# Substitutions in an antibody Fv designed against the bacterial UPF0102 protein MOMUL_16680

Target, MOMUL_16680: MTMARRRRGQRGEAAAAAYLERYGYRLLARNYRCPLGEIDIIAADGEEVVFVEVRTRSSGTFGTPQESVDVRKQLRLRRLANYYLSRHGLSNRPCRFDVVAVWLDRQERVTEIEVIKGAF

Starting Fv, with VH and VL each numbered sequentially: VH: EVQLVESGGGLVQPGRSLRLSCTASGFTLSDYPMDWVRQAPGKGLEWVAEIYREISSYHTEYAESVKGRFTISRDDSKSIVYLQMNSLRTEDTALYYCTRNNRFDVGGQYYQGMDVWGKGTTVTVSS VL: DIQMTQSPSSVSASVGDRVTITCRASQSVDVRLNWYQQKPGKAPKLLIYKASSLHSGVPSRFSGSGSGTDFTLTISSLQPEDFASYFCQQGNGFTLTFGGGTKVEME

In silico complex, binder last:
């Protein structure tokens, strides 16, 4: 059963999107899907097109929000980024990959958010 | 003409509920986060709640003083923002403003400011 | 929550005076600090966003400065229509917080 896990993931993604908007990112897409895979959030941060992976955690857990993204996933995300940039005429824009870690309590309230710019 | 009009205020006893409405006109409501800000008689401004846009799945945030009692919501098709106020207390007595939280592009980044305010609707909680 | 301490709570001034109002945040808000003007019986109006950017239609006698925790609103030459209350507001994070306000009144 993954309904509760899916709901917490969706809450985490919603909070991440709102947080990035608050901090000056311009949101371009949510849950983008293409033949090469999917990415949680695509945004602009100034001139950079930013591809964002959201990680949702339970409050009180430590030490892992800075875990590097798996190398295979990194490669997939880079190919996805190139696909997106090409289709939207943005191939001349610099791009970046961020990780947003979101901590939720049992009531699904956000207790902490961390943005790791340029995570890979 | 860009305008926000609040309604639904009134006199209620402690423990009761009220729902405030905010009707937007002259702009596309769905493009903006929206807020409620209140001002008790003779006092300063206190932020109450914010609701984000559809792209952020209508994420909501609340001041600690109202968390669990108040719920902000929006109906973009009707251009209305709501504030459901439950378990009202005397300290909730205030003029309630609806605000538009605009985004200003400065050097390719967005900065926020509440650039449209309604005239407010008065809520009085008294036994 | 980030607390905003605004000072002075009131100032008596004459037309033509330079008026300075300060706001201190309990932790850094970077430049995500706004200023609002509120005349008696009216809704607030946005004056300045991003600490120092004048909102459309705001006279150039208003200016803002600061970053981090310390911010200043300056009215270079007070005009009769500037007698009002002024509020700072931080927007760094999910919770928004206003300062306690400064009432600028005629001496």
């Amino acid at each position: 059963m993954t309904m509760a896990r899916r709901r917490r993931g969706q809450r985490g993604e919603a909070a991440a999107a709102a947080y990035l908007e608050r901090y000056g990112y311009r949101l371009l897409a949510r849950n983008y899907r293409c033949p090469l895979g999917e990415i949680d959030i695509i945004a602009a941060d100034g001139e950079e097109v930013v591809f964002v992976e959201v990680r949702t955690r339970s409050s009180g857990t430590f030490g892992t929000p800075q875990e590097s993204v798996d190398v295979r996933k990194q490669l997939r995300l880079r190919r996805l980024a190139n696909y997106y940039l090409s289709r939207h005429g943005l191939s001349n824009r610099p791009c970046r990959f961020d990780v947003v870690a979101v901590w939720l309590d049992r009531q699904e309230r956000v207790t902490e958010i961390e943005v790791i710019k340029g995570a890979f | 003409e860009v305008q926000l009009v609040e309604s639904g205020g009134g006199l209620v006893q402690p423990g009761r509920s009220l729902r405030l409405s905010c009707t937007a006109s002259g702009f596309t409501l769905s493009d903006y986060p929206m807020d409620w800000v209140r001002q008790a008689p003779g006092k300063g401004l206190e932020w109450v709640a914010e609701i984000y846009r559809e792209i952020s799945s209508y994420h909501t945030e609340y001041a600690e003083s109202v968390k669990g009692r108040f719920t902000i919501s929006r109906d973009d098709s009707k251009s209305i923002v709501y504030l459901q106020m439950n378990s009202l207390r005397t300290e909730d007595t205030a003029l309630y403003y609806c605000t538009r939280n605009n985004r200003f592009d400065v050097g390719g980044q967005y900065y926020q400011g509440m650039d449209v305010w309604g005239k407010g609707t008065t809520v009085t909680v008294s036994s | 929550d980030i607390q905003m301490t605004q000072s002075p709570s009131s100032v008596s001034a004459s037309v033509g005076d330079r008026v300075t109002i300060t706001c201190r945040a309990s932790q850094s808000v970077d430049v995500r600090l706004n200023w609002y003007q509120q005349k008696p019986g009216k809704a607030p109006k946005l004056l300045i966003y991003k600490a120092s950017s004048l909102h459309s239609g705001v006279p150039s006698r208003f200016s803002g400065s600061g970053s981090g925790t310390d911010f200043t609103l300056t009215i270079s030459s007070l005009q009769p229509e500037d007698f009002a209350s002024y509020f700072c507001q931080q927007g760094n994070g999910f919770t928004l917080t206003f300062g306690g306000g400064t009432k600028v009144e005629m001496e």

All structures and binding effects below are computed estimates that await experimental confirmation.

## 1. VH H59V and VH N101D

VH H59, in CDR-H2, rests against target A15 and A18, while VH N101, in CDR-H3, grazes target R22. Following H59V and N101D, predicted binding falls far below that of the starting design. No reliable pose emerges. Valine may cover the helical alanines poorly, but either substitution could be responsible.

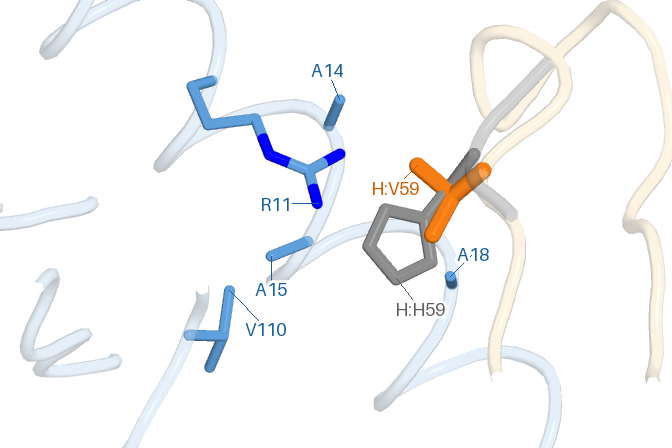
VH H59V (old side chain gray, new orange) with target R11, A14, A15, A18 and V110 (blue). Only one of the repeated predictions is pictured each time, with dashes for its possible hydrogen bonds; the discussion ignores those that don't recur across predictions.

## 2. VH I55T

VH I55, in CDR-H2, lies against target L27 and hydrogen-bonds through its backbone to target R30. The I55T variant is predicted to be a much weaker binder than the starting design. Its placement is uncertain, but the smaller, polar threonine is probably a poor partner for leucine.

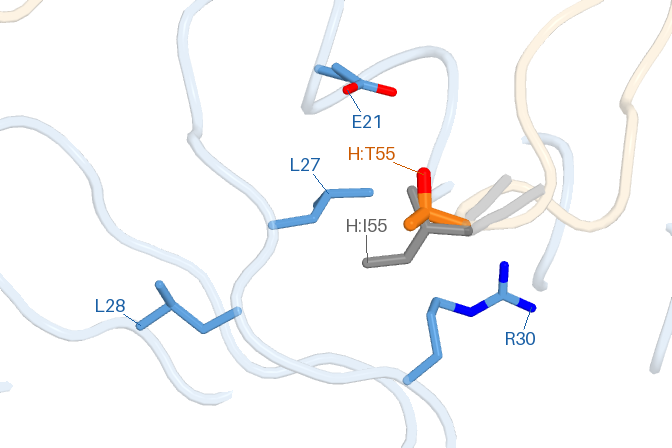
VH I55T with target E21, L27, L28 and R30.

## 3. VH Y52W and VH R53S

In CDR-H2, VH Y52 contacts target A18 and hydrogen-bonds to target R22, while VH R53 forms a salt bridge with target E21. Where Y52W and R53S are made, computed affinity drops steeply. The binding mode is unresolved. Crowding by tryptophan, loss of the charge pair, or both could account for this.

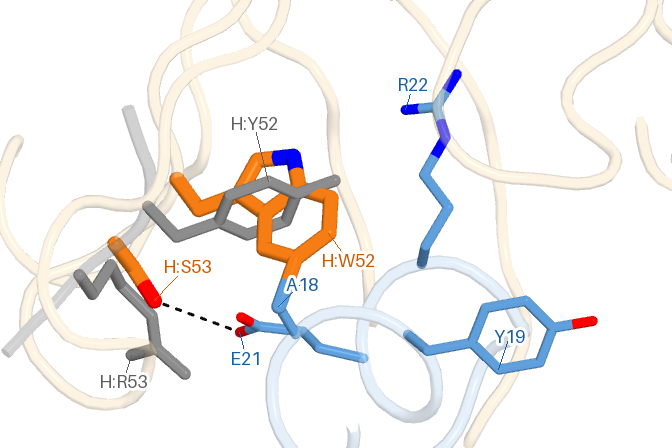
VH Y52W and R53S with target A18, Y19, E21 and R22.

## 4. VH S57Y

VH S57, in CDR-H2, hydrogen-bonds to target R30. After S57Y, the Fv is expected to show a large loss in affinity. The model gives no dependable complex. A tyrosine hydroxyl sits much farther from the backbone and may be unable to stand in for serine's.

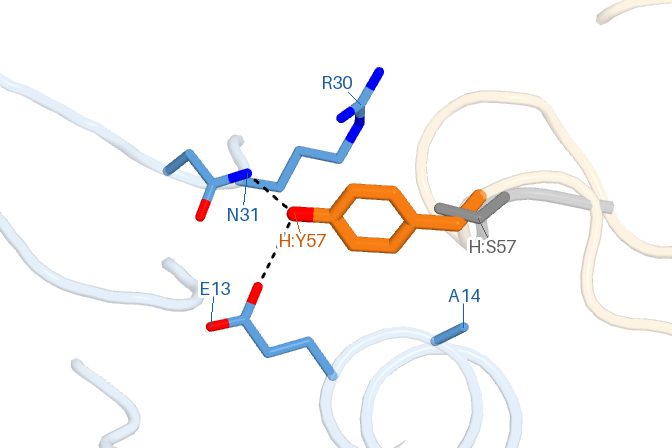
VH S57Y with target E13, A14, R30 and N31.

## 5. VH S56G

VH S56, in CDR-H2, nestles against target A17 and A18 and hydrogen-bonds to target E21. Owing to S56G, the modelled complex weakens greatly. Its contacts cannot be assigned, but glycine plausibly removes packing against the helix and loosens the loop.

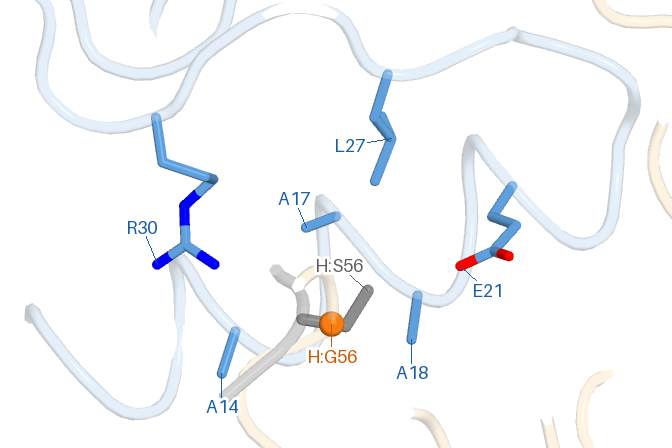
VH S56G, overlaid on the earlier pose, with target A17, A18 and E21.

## 6. VH G108L and VL G91L

VH G108, in CDR-H3, shares a backbone hydrogen bond with target G46, and VL G91, in CDR-L3, brushes target R22. Relative to the starting design, replacing both with leucine sharply weakens the predicted association. No trustworthy pose results. The VH loop may need glycine's conformational freedom, although this variant does not isolate that substitution.

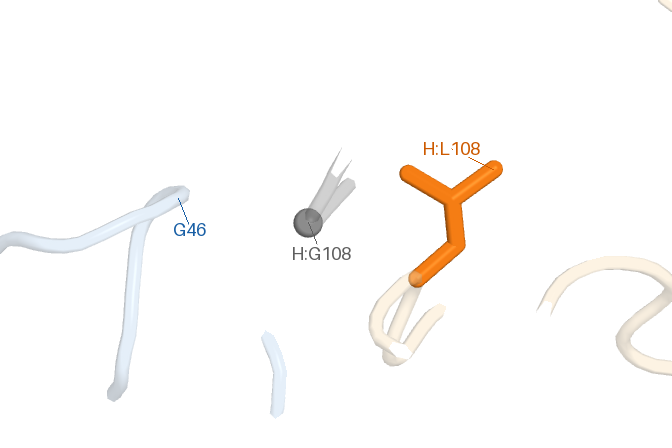
VH G108L, overlaid on the earlier pose, with target G46.

## 7. VH Y52W and VL N92V

VH Y52 engages target A18 and R22, and VL N92, in CDR-L3, hydrogen-bonds to target Y23. Following Y52W and N92V, computed binding is greatly reduced, and the starting design remains the best so far. The geometry is uncertain, but the larger ring or the branched valine may fit poorly against the target helix.

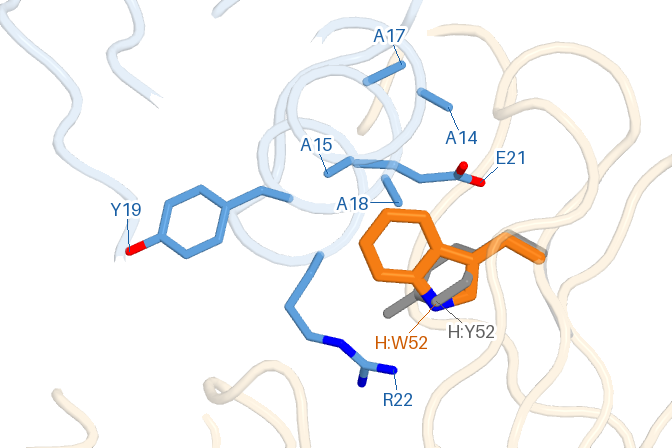
VH Y52W, overlaid on the earlier pose, with target A18, E21 and R22.

## 8. VH R103L

VH R103, in CDR-H3, forms a salt bridge with target E21. The R103L variant is predicted to be a stronger binder than the starting design and is carried forward. Leucine now packs against that glutamate. Because VH R53 already pairs with target E21, a second positive charge may be worth less than nonpolar contact with the glutamate's methylene groups.

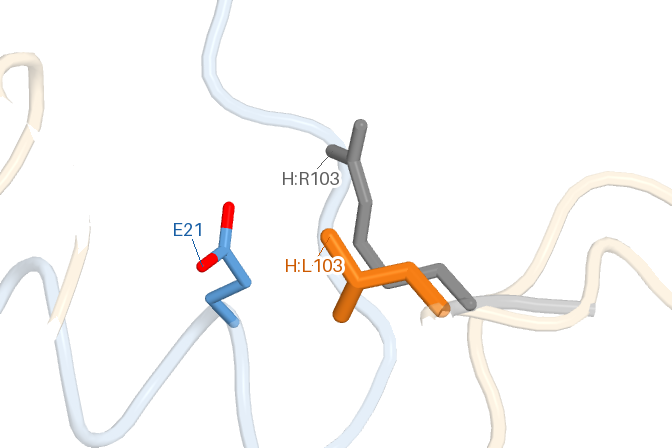
VH R103L with target E21.

## 9. VH P33N

VH P33, in CDR-H1, makes only marginal contact with target E21. Where P33N is made, predicted affinity climbs, and the substitution is kept. The asparagine hydrogen-bonds to target E21, and this donor, which proline lacks, probably contributes to the gain. VH Q112 also picks up a hydrogen bond to the target E21 backbone and contact with target R22, while VH S56 loses contact with target A17.

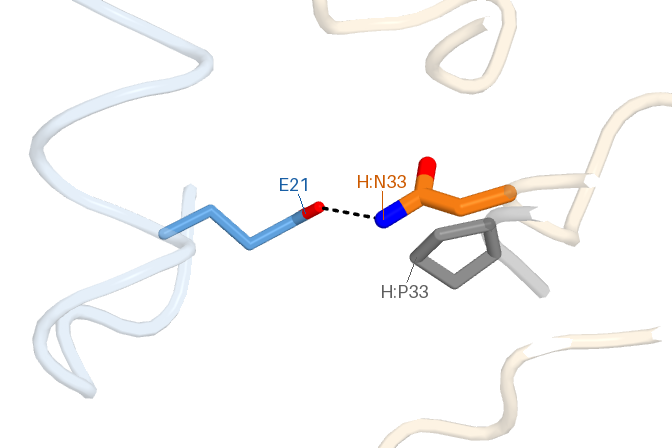
VH P33N with target E21.

## 10. VH Y52W and VL N92Y

VH Y52 still meets target A18 and R22, and the VL N92 backbone hydrogen-bonds to target Y23. After Y52W and N92Y, affinity is expected to fall far below that of the best design so far. The Fv cannot be placed reliably. All three Y52W variants fare badly, suggesting that tryptophan is too bulky here, although it is never tested alone.

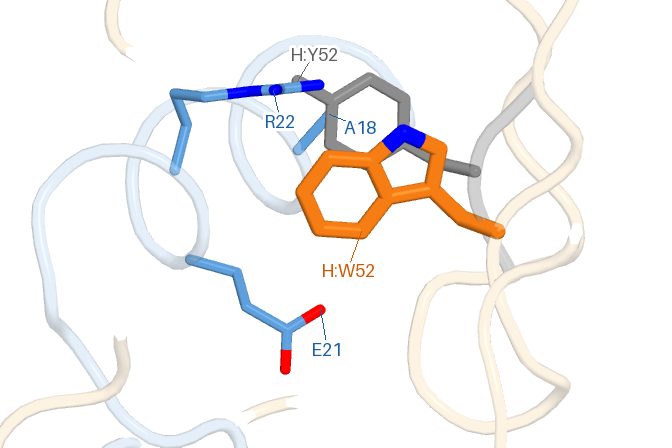
VH Y52W with target A18, E21 and R22.

## 11. VH Q112Y

VH Q112, in CDR-H3, lies along target R22 and hydrogen-bonds to it and to the target E21 backbone. Owing to Q112Y, the modelled complex weakens substantially. Tyrosine touches both residues and hydrogen-bonds to target E21, but the bond to target R22 disappears, as does that between VH N33 and target E21. The ring appears to disrupt a polar network that glutamine supports.

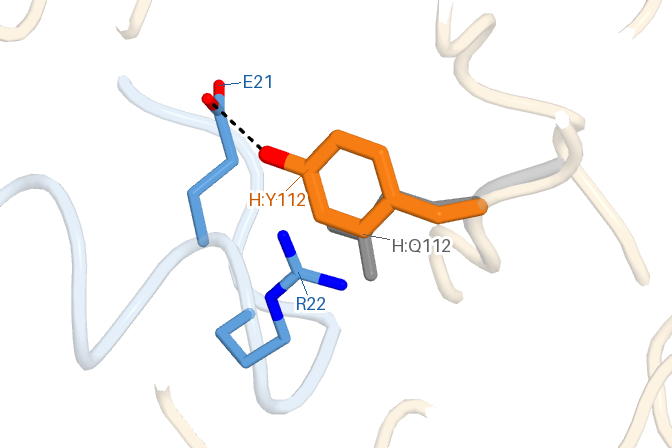
VH Q112Y with target E21 and R22.

## 12. VH Y52F and VH D105L

VH Y52 contacts target A18 and hydrogen-bonds to target R22, while VH D105, in CDR-H3, forms a salt bridge with target R26. Relative to the best design so far, Y52F with D105L strengthens the predicted association, and both are retained.

Phenylalanine rests against target A18 and R22, and leucine against target R26, while VH Q112 loses its bond to the target E21 backbone. Packing against these arginines may cost less desolvation than pairing them with polar groups, but neither substitution can be credited alone.

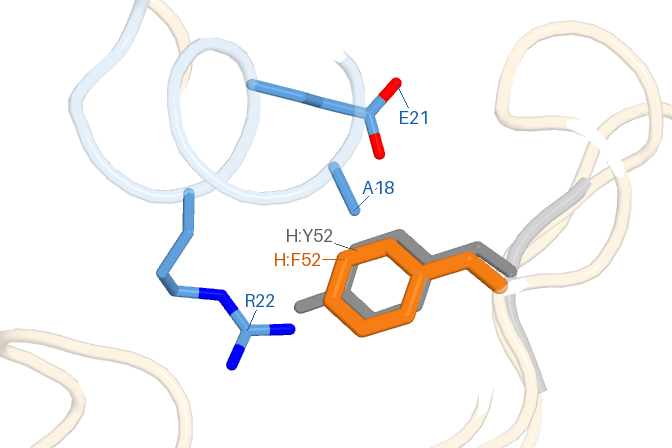
VH Y52F with target A18, E21 and R22.

## 13. VH Y110R

VH Y110, in CDR-H3, contacts target G24 and R26 and shares a backbone hydrogen bond with that glycine. Following Y110R, predicted binding is severely reduced. These contacts persist, but the new arginine sits close to target R26, making charge repulsion a likely cause. VH N33 also loses its hydrogen bond to target E21.

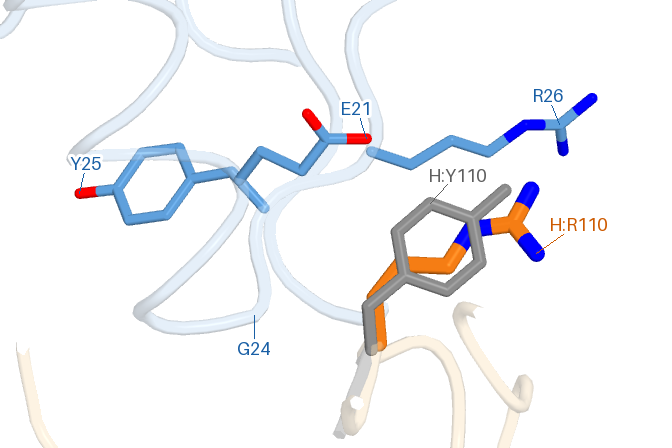
VH Y110R with target E21, G24, Y25 and R26.

## 14. VH N33T and VH I55Y

VH N33 hydrogen-bonds to target E21, and VH I55 engages target L27 and R30. The variant with N33T and I55Y is computed to bind far more weakly than the best design so far. It has no well-defined pose. Threonine may fall short of the glutamate, or tyrosine may not fit where isoleucine does.

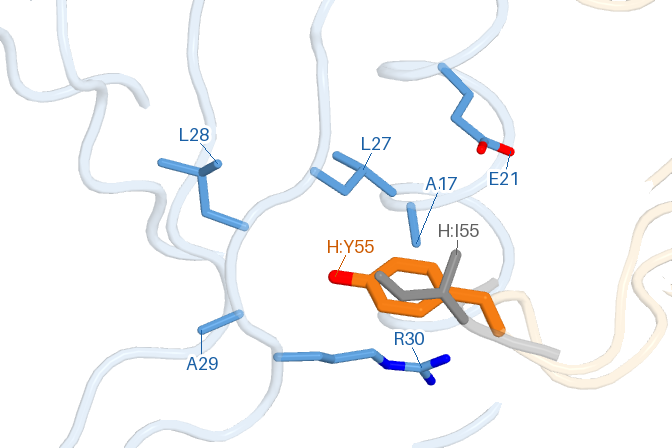
VH I55Y with target A17, E21, L27 and R30.

## 15. VH R53Y and VH H59Y

VH R53 pairs with target E21, and VH H59 covers target A14, A15 and A18. Where both become tyrosine, predicted affinity falls sharply. The arrangement of the complex is uncertain. Loss of the remaining salt bridge to target E21 and crowding at the alanines are both plausible causes.

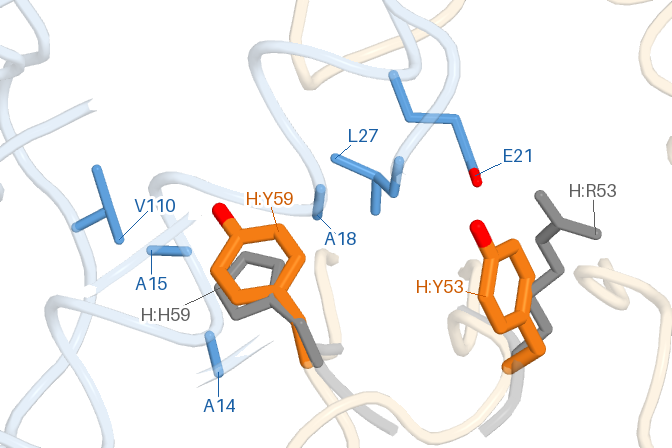
VH H59Y and R53Y, overlaid on the earlier pose, with target A14, A15, A18 and E21.

## 16. VH Y32H and VL G91L

VH Y32, in CDR-H1, has no persistent target contact, and VL G91 only skims target R22. After Y32H and G91L, the Fv is expected to gain affinity over the best design so far, and both are carried forward.

Neither residue adds a contact, so the effect may come indirectly through loop positioning. The VH G108 backbone gains a hydrogen bond to target R26, and VH Q112 gains bonds to target R22 and the target E21 backbone. Tolerance of VL L91 here also points toward VH G108L as the liability in variant 6.

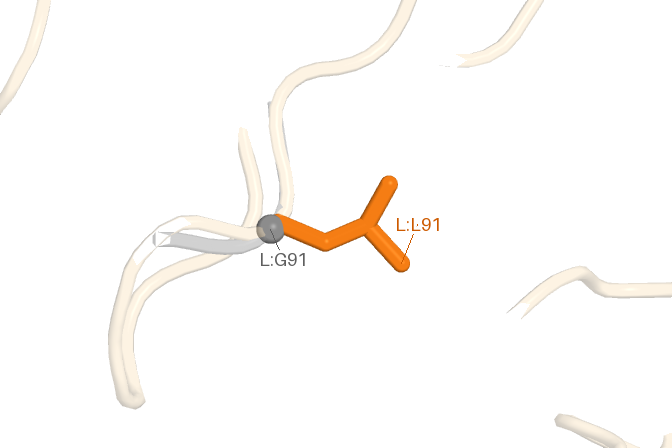
VL G91L, with no target residue near enough to be drawn.

## 17. VH Y110A

VH Y110 contacts target G24 and R26, with a backbone hydrogen bond to the former. With Y110A, the modelled complex stays about as strong as before, and the substitution is not adopted. Alanine keeps both interactions with target G24, while target R26 loses the ring contact and its bond to VH G108. The ring therefore seems dispensable, which supports charge as the problem with Y110R.

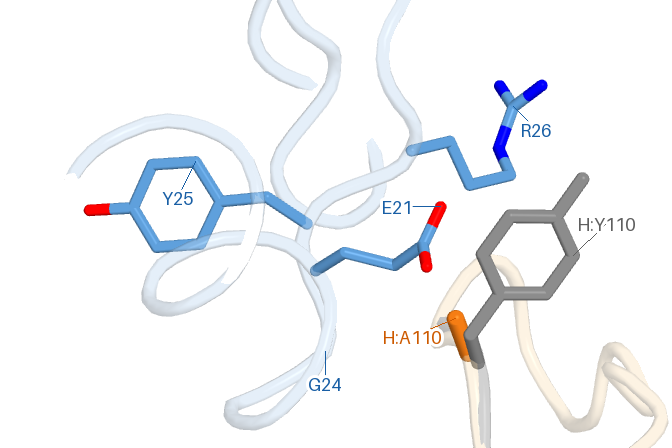
VH Y110A with target E21, G24, Y25 and R26.

## Final design and what the predictions favor

The best design overall is variant 16, which carries VH Y32H, P33N, Y52F, R103L and D105L with VL G91L. It is predicted to bind far better than the starting design.

Final Fv: VH: EVQLVESGGGLVQPGRSLRLSCTASGFTLSDHNMDWVRQAPGKGLEWVAEIFREISSYHTEYAESVKGRFTISRDDSKSIVYLQMNSLRTEDTALYYCTRNNLFLVGGQYYQGMDVWGKGTTVTVSS VL: DIQMTQSPSSVSASVGDRVTITCRASQSVDVRLNWYQQKPGKAPKLLIYKASSLHSGVPSRFSGSGSGTDFTLTISSLQPEDFASYFCQQLNGFTLTFGGGTKVEME

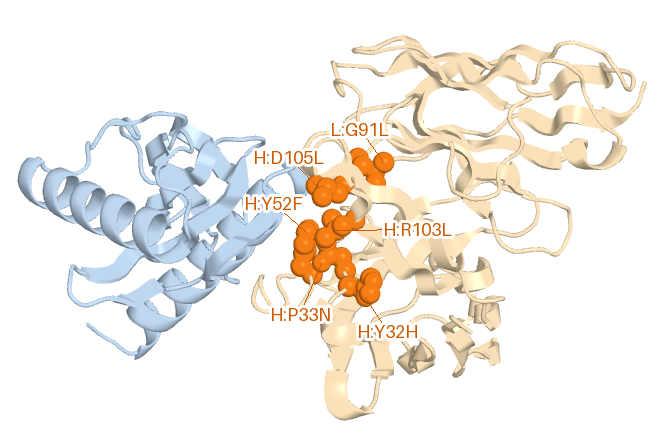
The final complex, with the target pale blue, the Fv pale orange and the substituted side chains as orange spheres.

The predictions favor a binder that surrounds target E21 and R22 with both polar and nonpolar groups. VH R53 and E50 supply the respective salt bridges, the amides of VH N33 and Q112 add hydrogen bonds, and VH L103 and F52 provide packing, as VH L105 does at target R26. Not every charged contact is worth keeping.

Along the target's helical alanines, L27 and R30, the models prefer the original CDR-H2 residues: aliphatic VH I55, small VH S56 and S57, and probably VH H59. VL R32, N92 and G93 hold the helix end around target Y23, and aromatic VL F94 covers target A18, Y19 and I113, although none of these VL positions is tested alone. VH 108 and 110 appear to work mainly through their backbones, with glycine the safer choice at the first and either tyrosine or alanine acceptable at the second.

The predictions disfavor positive charge beside target R26, tyrosine at VH 57 or 112, threonine at VH 55 and glycine at VH 56. On the less certain evidence of paired substitutions, they also disfavor tryptophan at VH 52 and removal of VH R53.